Side-chain swaps in a minibinder for a bacterial DUF177 protein

A leucine on a target loop, touched by both a phenylalanine and an isoleucine of the starting binder, marks this site on a bacterial DUF177 domain-containing protein. All structures and changes in binding described here are predictions, not measurements.

Target sequence: MFSRVPRLGLSSRVRDPFVNIDIGSILAGQVAELPISGRVPVEAFEDVTFAQPGEVDLTVSRAAQGILLRGRVRVHGEGCCSRCLEPVAVDLDEEVDEAIVPESEEQRDPLALDNVLSGTVLDVDDLVRQTVDAALPLRLICKEDCAGLCPRCGANRNDGACACIEEESDGQS

Starting binder, 79 residues: MKKIIKAVLRKLKDGGYILFIRDRDGKIKVPNKPDLLELLKKVKTKKEALDLARRIAKEYIIEKYGPDDNKIRIKIKLN

The two are predicted to dock like this:
């Protein structure tokens, strides 16, 4: 009987995402394909939050020098417009089609780009984060022609509410 | 076609991280953000490192390409 000793009187909520998947059988050529489907929590970063887990539907298959990841990642989040601060929906439905070469522990270039594969373990959380990072625009904007906030009075100029120029204008500003 | 800047985040053996930018010319750049890069060496979690790396990469892009070029995307690779 193996002992299990949780700390008495301590309560914690544990998320158990499917974040680390051993794909050794794919790399060894024992299995041709491995489907990966599931829901992965997406942690908030910057001012974008994700109330629901992201949806992952991928297939891992063998490539000449490693693996091929194909499928889709879908996330739904909310952020703020960087110009007027109004809420902005962040709905991403991104295709994944990447060939990844496993790196050995003897990888010689410390500046080499990292990947989601460490040894025989595929890090699905990191895959989702990289996919979302690559899909997010540099700045969230509610619409292409957002006028933003007036720097003097803070009014939302999309509403035509800023009167600063007319009230303080000398006819040339 | 989106223009992608890759941020390469490497975990140090003593904890913390270092960051390099692979720009569109394929060359590795070190962002001129010494205070943030020093902070990155002290973070304890992967999430903190990724968040800070994205902040540093965004500031690099804004400085080099301007604040209004919203066609550039960031892809962060973790060692």
């Amino acid at each position: 009987m193996f002992s299990r000793v949780p700390r008495l009187g301590l309560s914690s909520r544990v998320r158990d995402p499917f974040v680390n998947i051993d794909i050794g059988s794919i790399l060894a050529g024992q299995v041709a394909e491995l489907p990966i489907s599931g829901r992965v929590p997406v942690e908030a970063f910057e001012d974008v939050t994700f109330a629901q887990p992201g949806e992952v539907d991928l297939t891992v298959s063998r490539a000449a020098q490693g693996i091929l990841l194909r499928g889709r990642v879908r996330v739904h989040g909310e952020g703020c417009c960087s110009r007027c601060l109004e809420p902005v929906a962040v709905d991403l439905d991104e295709e994944v089609d990447e060939a990844i070469v496993p790196e050995s522990e003897e990888q010689r270039d410390p500046l080499a780009l990292d990947n989601v594969l460490s040894g025989t373990v595929l890090d699905v959380d990191d895959l989702v984060r990289q996919t979302v990072d690559a899909a997010l625009p540099l700045r969230l904007i509610c619409k292409e022609d957002c006028a933003g906030l007036c720097p003097r009075c803070g009014a939302n100029r999309n509403d035509g509410a800023c009167a600063c120029i007319e009230e303080e204008s000398d006819g040339q500003s | 076609m989106k223009k992608i800047i890759k941020a390469v985040l490497r975990k140090l053996k003593d904890g913390g991280y270092i960051l390099f930018i692979r720009d569109r010319d394929g060359k590795i750049k070190v962002p001129n953000k010494p205070d943030l890069l020093e902070l990155l060496k002290k973070v304890k979690t992967k999430k903190e490192a990724l968040d800070l790396a994205r902040r540093i990469a965004k500031e690099y892009i804004i400085e080099k390409y301007g604040p209004d070029d919203n066609k550039i995307r960031i892809k962060i690779k973790l060692n």

Each mutant is made from, and compared with, the parent sequence, meaning the best design so far. Residues belong to the binder unless marked as the target's.

Is the Arg22Met and Arg73Tyr mutant affinity-enhancing, affinity-reducing or neutral? Affinity-reducing, by prediction. On its strand, Arg73 lies against target Ala134, Leu136 and Pro137 and hydrogen-bonds to the backbone of target Ala135, while Arg22 only grazes target Leu111. The mutant cannot be placed reliably, perhaps because tyrosine cannot reproduce arginine's flexible reach.

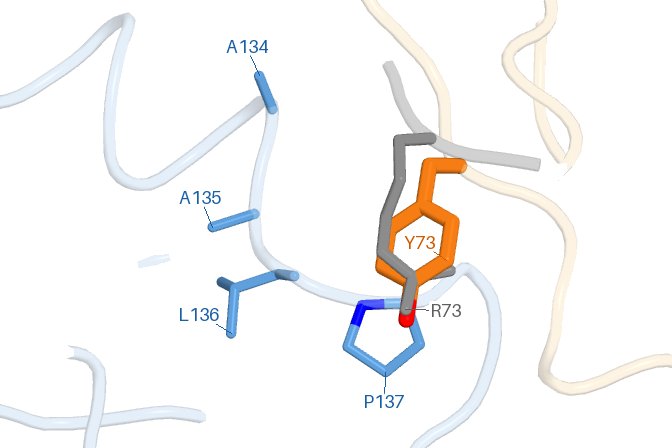
Arg73Tyr beside target Ala134, Ala135, Leu136 and Pro137, with the old side chain gray, the new one orange and target residues blue. In every panel, a dashed line is a polar contact in that particular model; the description keeps to bonds found in a majority of the models.

Do Val8Pro and Lys75Thr reduce how well the binder holds on? No, the predicted hold becomes firmer, and both strand swaps are kept. Pro8 rests on target Leu113, which valine only brushed. Thr75 trades a salt bridge with target Glu98 for a hydrogen bond to the backbone of target Gln130. Contacts also shift elsewhere, and either swap could be responsible.

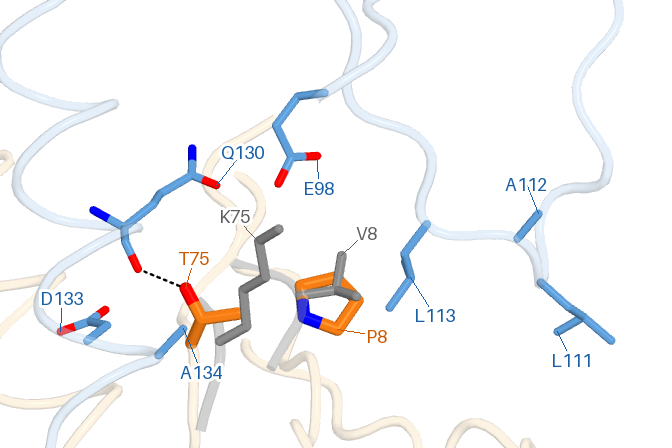
Lys75Thr and Val8Pro with target Glu98, Leu113, Gln130 and Ala134.

Is Arg10Ile with Thr75Ile a neutral change for binding? No, it is predicted to be beneficial, and both join the parent sequence. Strand residue Arg10 sat near the like charge of target Arg108, whereas Ile10 meets target Pro110 and Leu111. Ile75 loses threonine's hydrogen bond but lies across target Gln130, Asp133 and Ala134. Less repulsion and more nonpolar contact may both help.

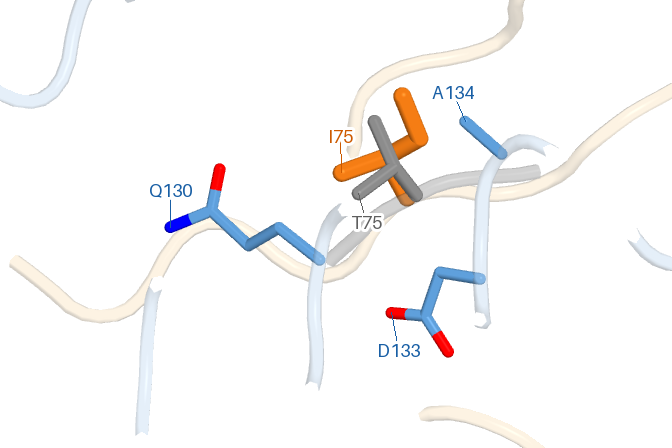
Thr75Ile with target Gln130, Asp133 and Ala134.

What is the net effect of Ile10Ala and Pro67Val? A large loss in predicted binding, with no dependable placement. Alanine is probably too short to cover target Pro110 and Leu111, though replacing the loop proline that leans on target Arg139 could also matter.

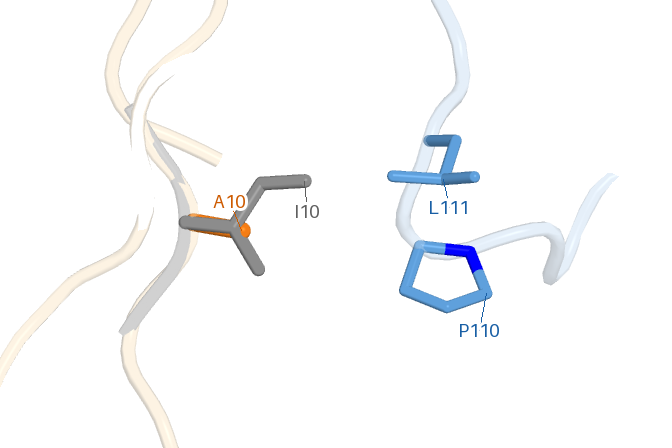
Ile10Ala laid onto the earlier pose, with target Pro110 and Leu111.

Is the Arg22Met and Leu78Gln mutant a stronger or weaker binder than the parent sequence? Much weaker, as modelled. Arg22 has come to rest on target Leu113, a contact methionine loses, and Pro8 loses it too. Strand position 78 only skims target Asp126 and Arg129 with either side chain, so its contacts explain little.

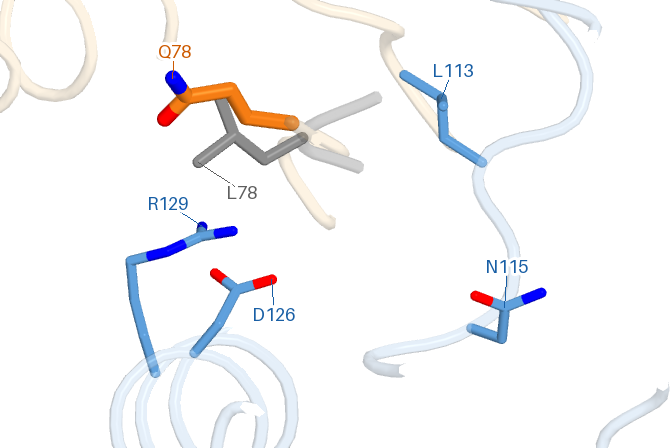
Leu78Gln with target Leu113, Asn115, Asp126 and Arg129.

Do Ile10Tyr and Asn79Leu enhance affinity, reduce it or leave it alone? They sharply reduce predicted affinity. Tyr10 keeps no lasting contact, suggesting that its ring fits poorly beside target Pro110 and Leu111. At the chain's end, Leu79 loses asparagine's hydrogen bonds to the backbone of target Pro110 and Ala112, which a hydrocarbon side chain cannot make.

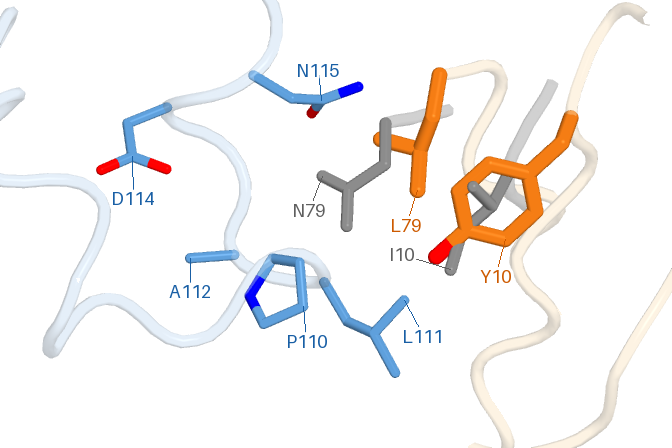
Asn79Leu and Ile10Tyr with target Pro110, Leu111 and Ala112.

Do Lys58Arg and Ile76Thr loosen the binder's hold? Yes, the computed hold is greatly reduced. On the helix, Arg58 preserves lysine's salt bridge with target Glu46 and its contacts with target Leu138. Strand residue Thr76 still hydrogen-bonds to target Arg129 and Asp133, now using its side chain too, but neighboring Ile75 comes off target Gln130 and Asp133. The strand may be seated less well.

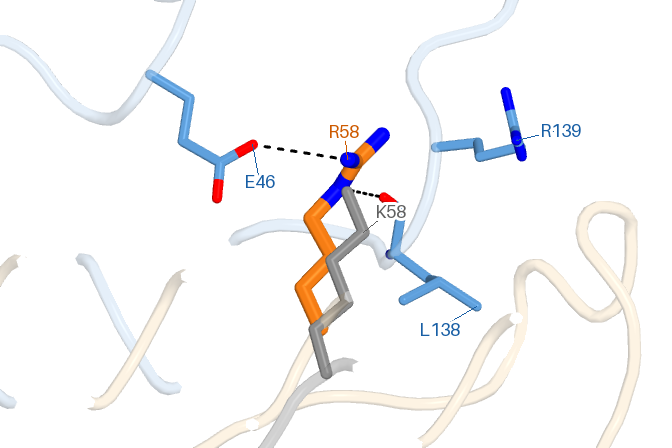
Lys58Arg with target Glu46, Leu138 and Arg139.

Is Phe20His with Ile62Arg neutral as far as binding goes? No, it is predicted to be highly detrimental, leaving the binder's position uncertain. Loop residue Phe20 covers target Leu111, a job that probably suits polar histidine less. Helix residue Ile62 hardly reaches target Leu138, but a charge there might disturb the binder's fold.

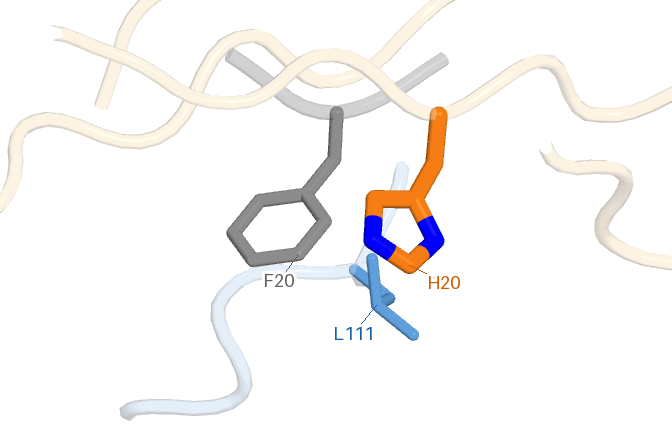
Phe20His with target Leu111.

What happens to binding overall with Lys2Pro and Asp69Lys? A large net loss is predicted, and no convincing complex forms. Both loop residues were peripheral, Lys2 near target Glu94, Ala134 and Ala135, and Asp69 near target Leu138. These faint contacts do not explain the result.

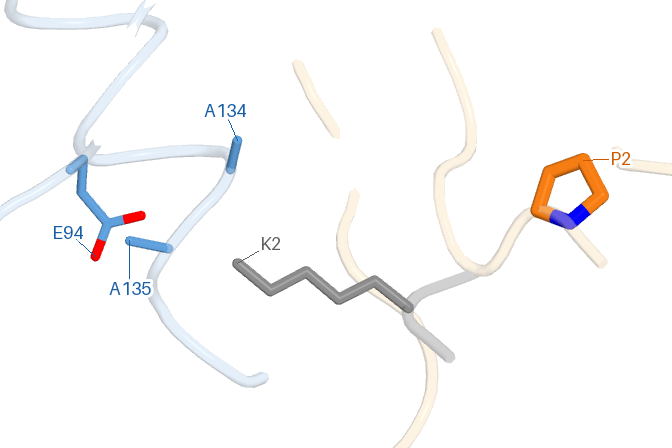
Lys2Pro laid onto the earlier pose, with target Glu94, Ala134 and Ala135.

Do Arg54Glu and Lys58Arg make a stronger or weaker binder? Far weaker, by prediction, with no trustworthy placement. From the helix, Arg54 contacts target Phe45 and forms salt bridges with target Glu46 and Asp133. Glutamate would probably repel both acids. Lys58Arg conserves charge, but it has not been tested alone.

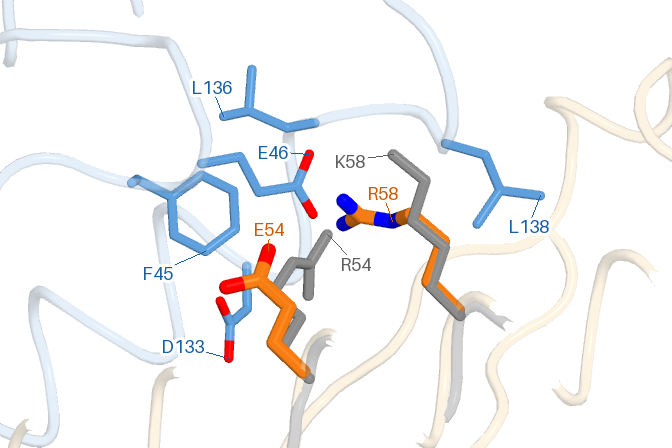
Arg54Glu and Lys58Arg laid onto the earlier pose, with target Phe45, Glu46, Asp133 and Leu138.

Does Phe20Asp with Ile76Gln count as affinity-enhancing, affinity-reducing or neutral? Strongly affinity-reducing in the prediction, which settles on no clear arrangement. Aspartate offers a charge where nonpolar target Leu111 had a ring, a likely mismatch. Glutamine may also unsettle the strand where Ile76's backbone bonds to target Arg129 and Asp133.

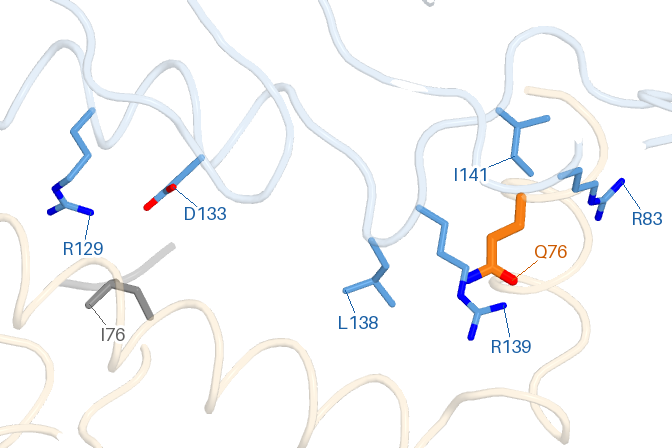
Ile76Gln laid onto the earlier pose, with target Arg83, Arg129, Asp133 and Leu138.

Do Leu50Ser and Asp68Gln lessen the hold on the target? Yes, the predicted hold falls steeply, and the binder's placement is doubtful. Helix residue Leu50 lies against target Arg129, whose long side chain small, polar serine probably cannot cover. Loop residue Asp68 had only a glancing contact with target Arg139.

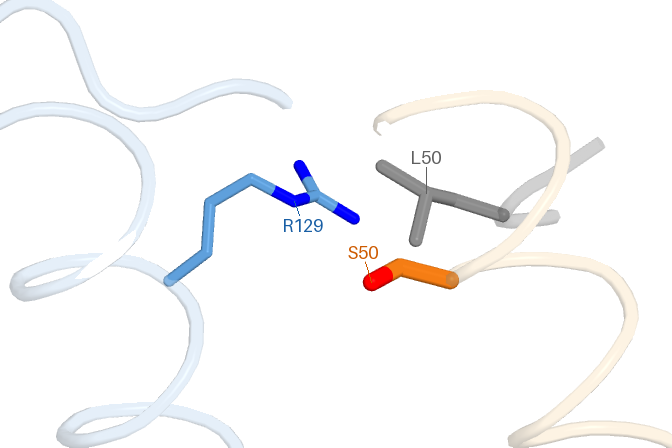
Leu50Ser with target Arg129.

Is Lys6Asn with Lys71Arg a neutral change? No, it benefits predicted binding, and both swaps carry forward. Strand residue Lys6 scarcely met target Asp114, while Asn6 settles against target Leu113 as Pro8 leaves it. Loop position 71 has no persistent target contact before or after. Asn6 is thus the likelier contributor, though the pair is not separated.

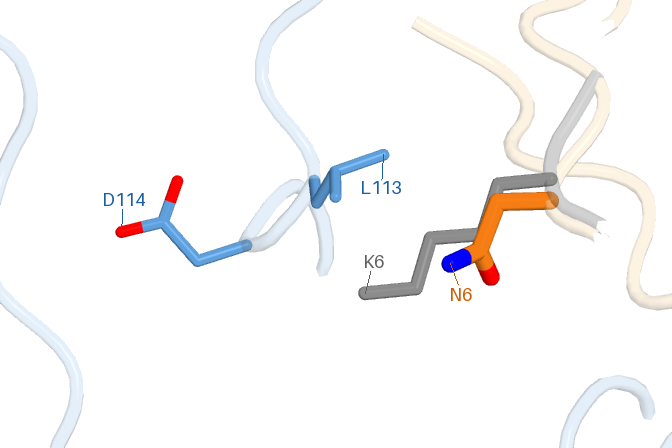
Lys6Asn with target Leu113 and Asp114.

What is the net effect of giving the parent sequence Ile4Leu and Ile76Leu? A large loss in computed binding. The binder docks differently, and Leu76 lacks the backbone hydrogen bonds to target Arg129 and Asp133. Strand position 4 makes no stable contact either way. Isoleucine branches next to the backbone and favors strands more than leucine does, which may matter at both sites.

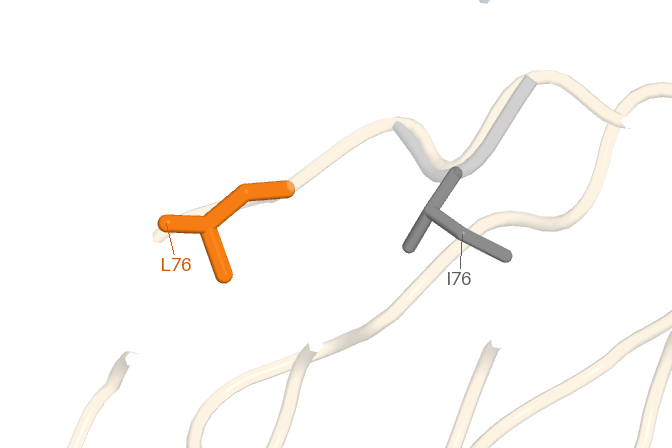
Ile76Leu with the old binder laid onto the new pose and no target residue close enough to draw.

Is the Leu12Asn and Asn70Val mutant stronger or weaker than the parent sequence? Weaker, as predicted. Strand position 12 has no regular target contact in either form, and loop position 70 goes from brushing target Pro137 to brushing target Leu138. The binder shifts and Phe20 leaves target Leu111, suggesting an indirect effect.

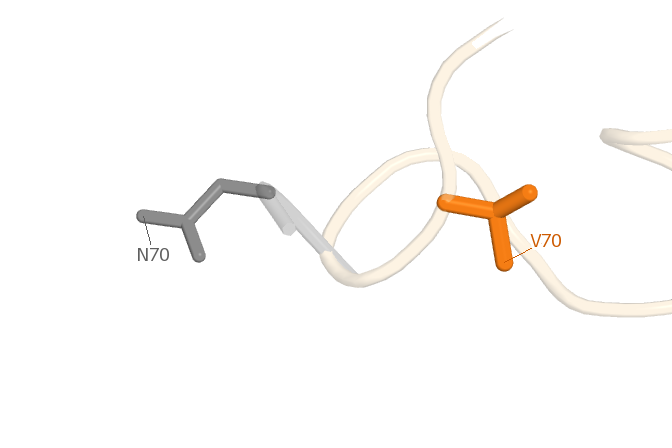
Asn70Val with the old binder laid onto the new pose and no target residue within drawing range.

Is Phe20Tyr with Leu78Glu affinity-enhancing, affinity-reducing or neutral? Heavily affinity-reducing, as modelled. Tyr20 only grazes target Leu111, and Glu78 loses the bond that Leu78's backbone now makes to target Asn115. The binder shifts, and Arg73 loses its hydrogen bonds to the target backbone. Added polarity at either site could be the cause.

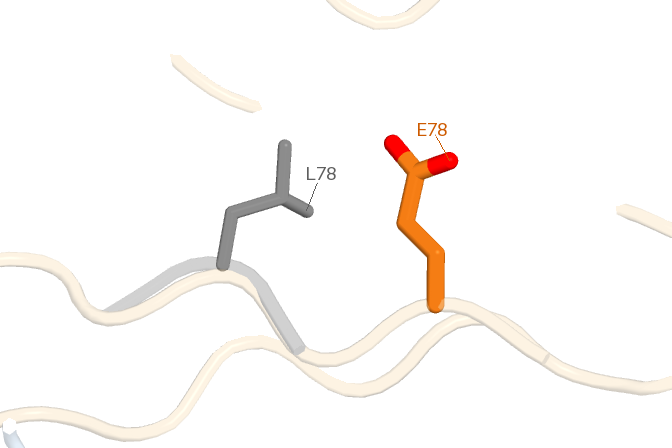
Leu78Glu with the old binder laid onto the new pose and no target residue near enough to show.

The best design overall is the Lys6Asn and Lys71Arg mutant, which also carries Val8Pro, Arg10Ile and Lys75Ile relative to the start. It is predicted to bind far better than the starting binder, with a confidently modelled interface.

Final sequence: MKKIINAPLIKLKDGGYILFIRDRDGKIKVPNKPDLLELLKKVKTKKEALDLARRIAKEYIIEKYGPDDNRIRIIIKLN

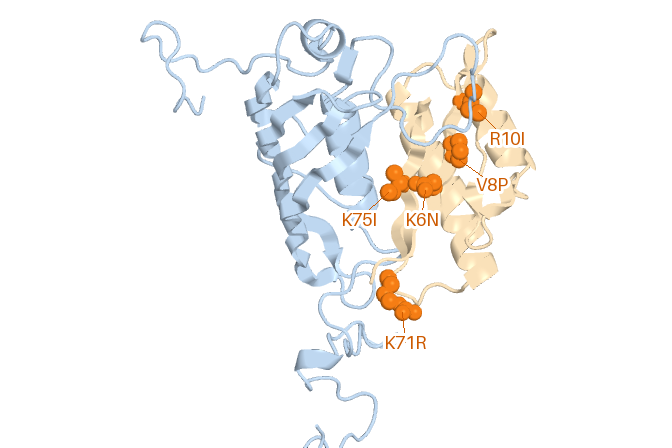
The final complex, with the target pale blue, the binder pale orange and side chains that differ from the start as orange spheres.

Because the swaps come in pairs, preferences at single positions remain inferences. The predictions favor nonpolar cover for target Pro110 and Leu111, supplied by Pro8, Ile10, Phe20 and Ile28, with uncharged Asn6 beside target Leu113. They also favor a well-seated strand: Arg73 bonding to the backbone of target Ala134 and Ala135, nonpolar Ile75 on the target helix, and Ile76 and Leu78 offering backbone hydrogen bonds. On the binder's helix, they favor Leu50 against target Arg129, positive Arg54 facing target Asp133, and Lys58 beside target Leu138.

The predictions argue against small, aromatic or positive side chains at position 10, added polarity at 20, 50 or 78, and an acid at 54. They also favor leaving Ile76 alone, since every mutant that replaces it, even with leucine, fares far worse.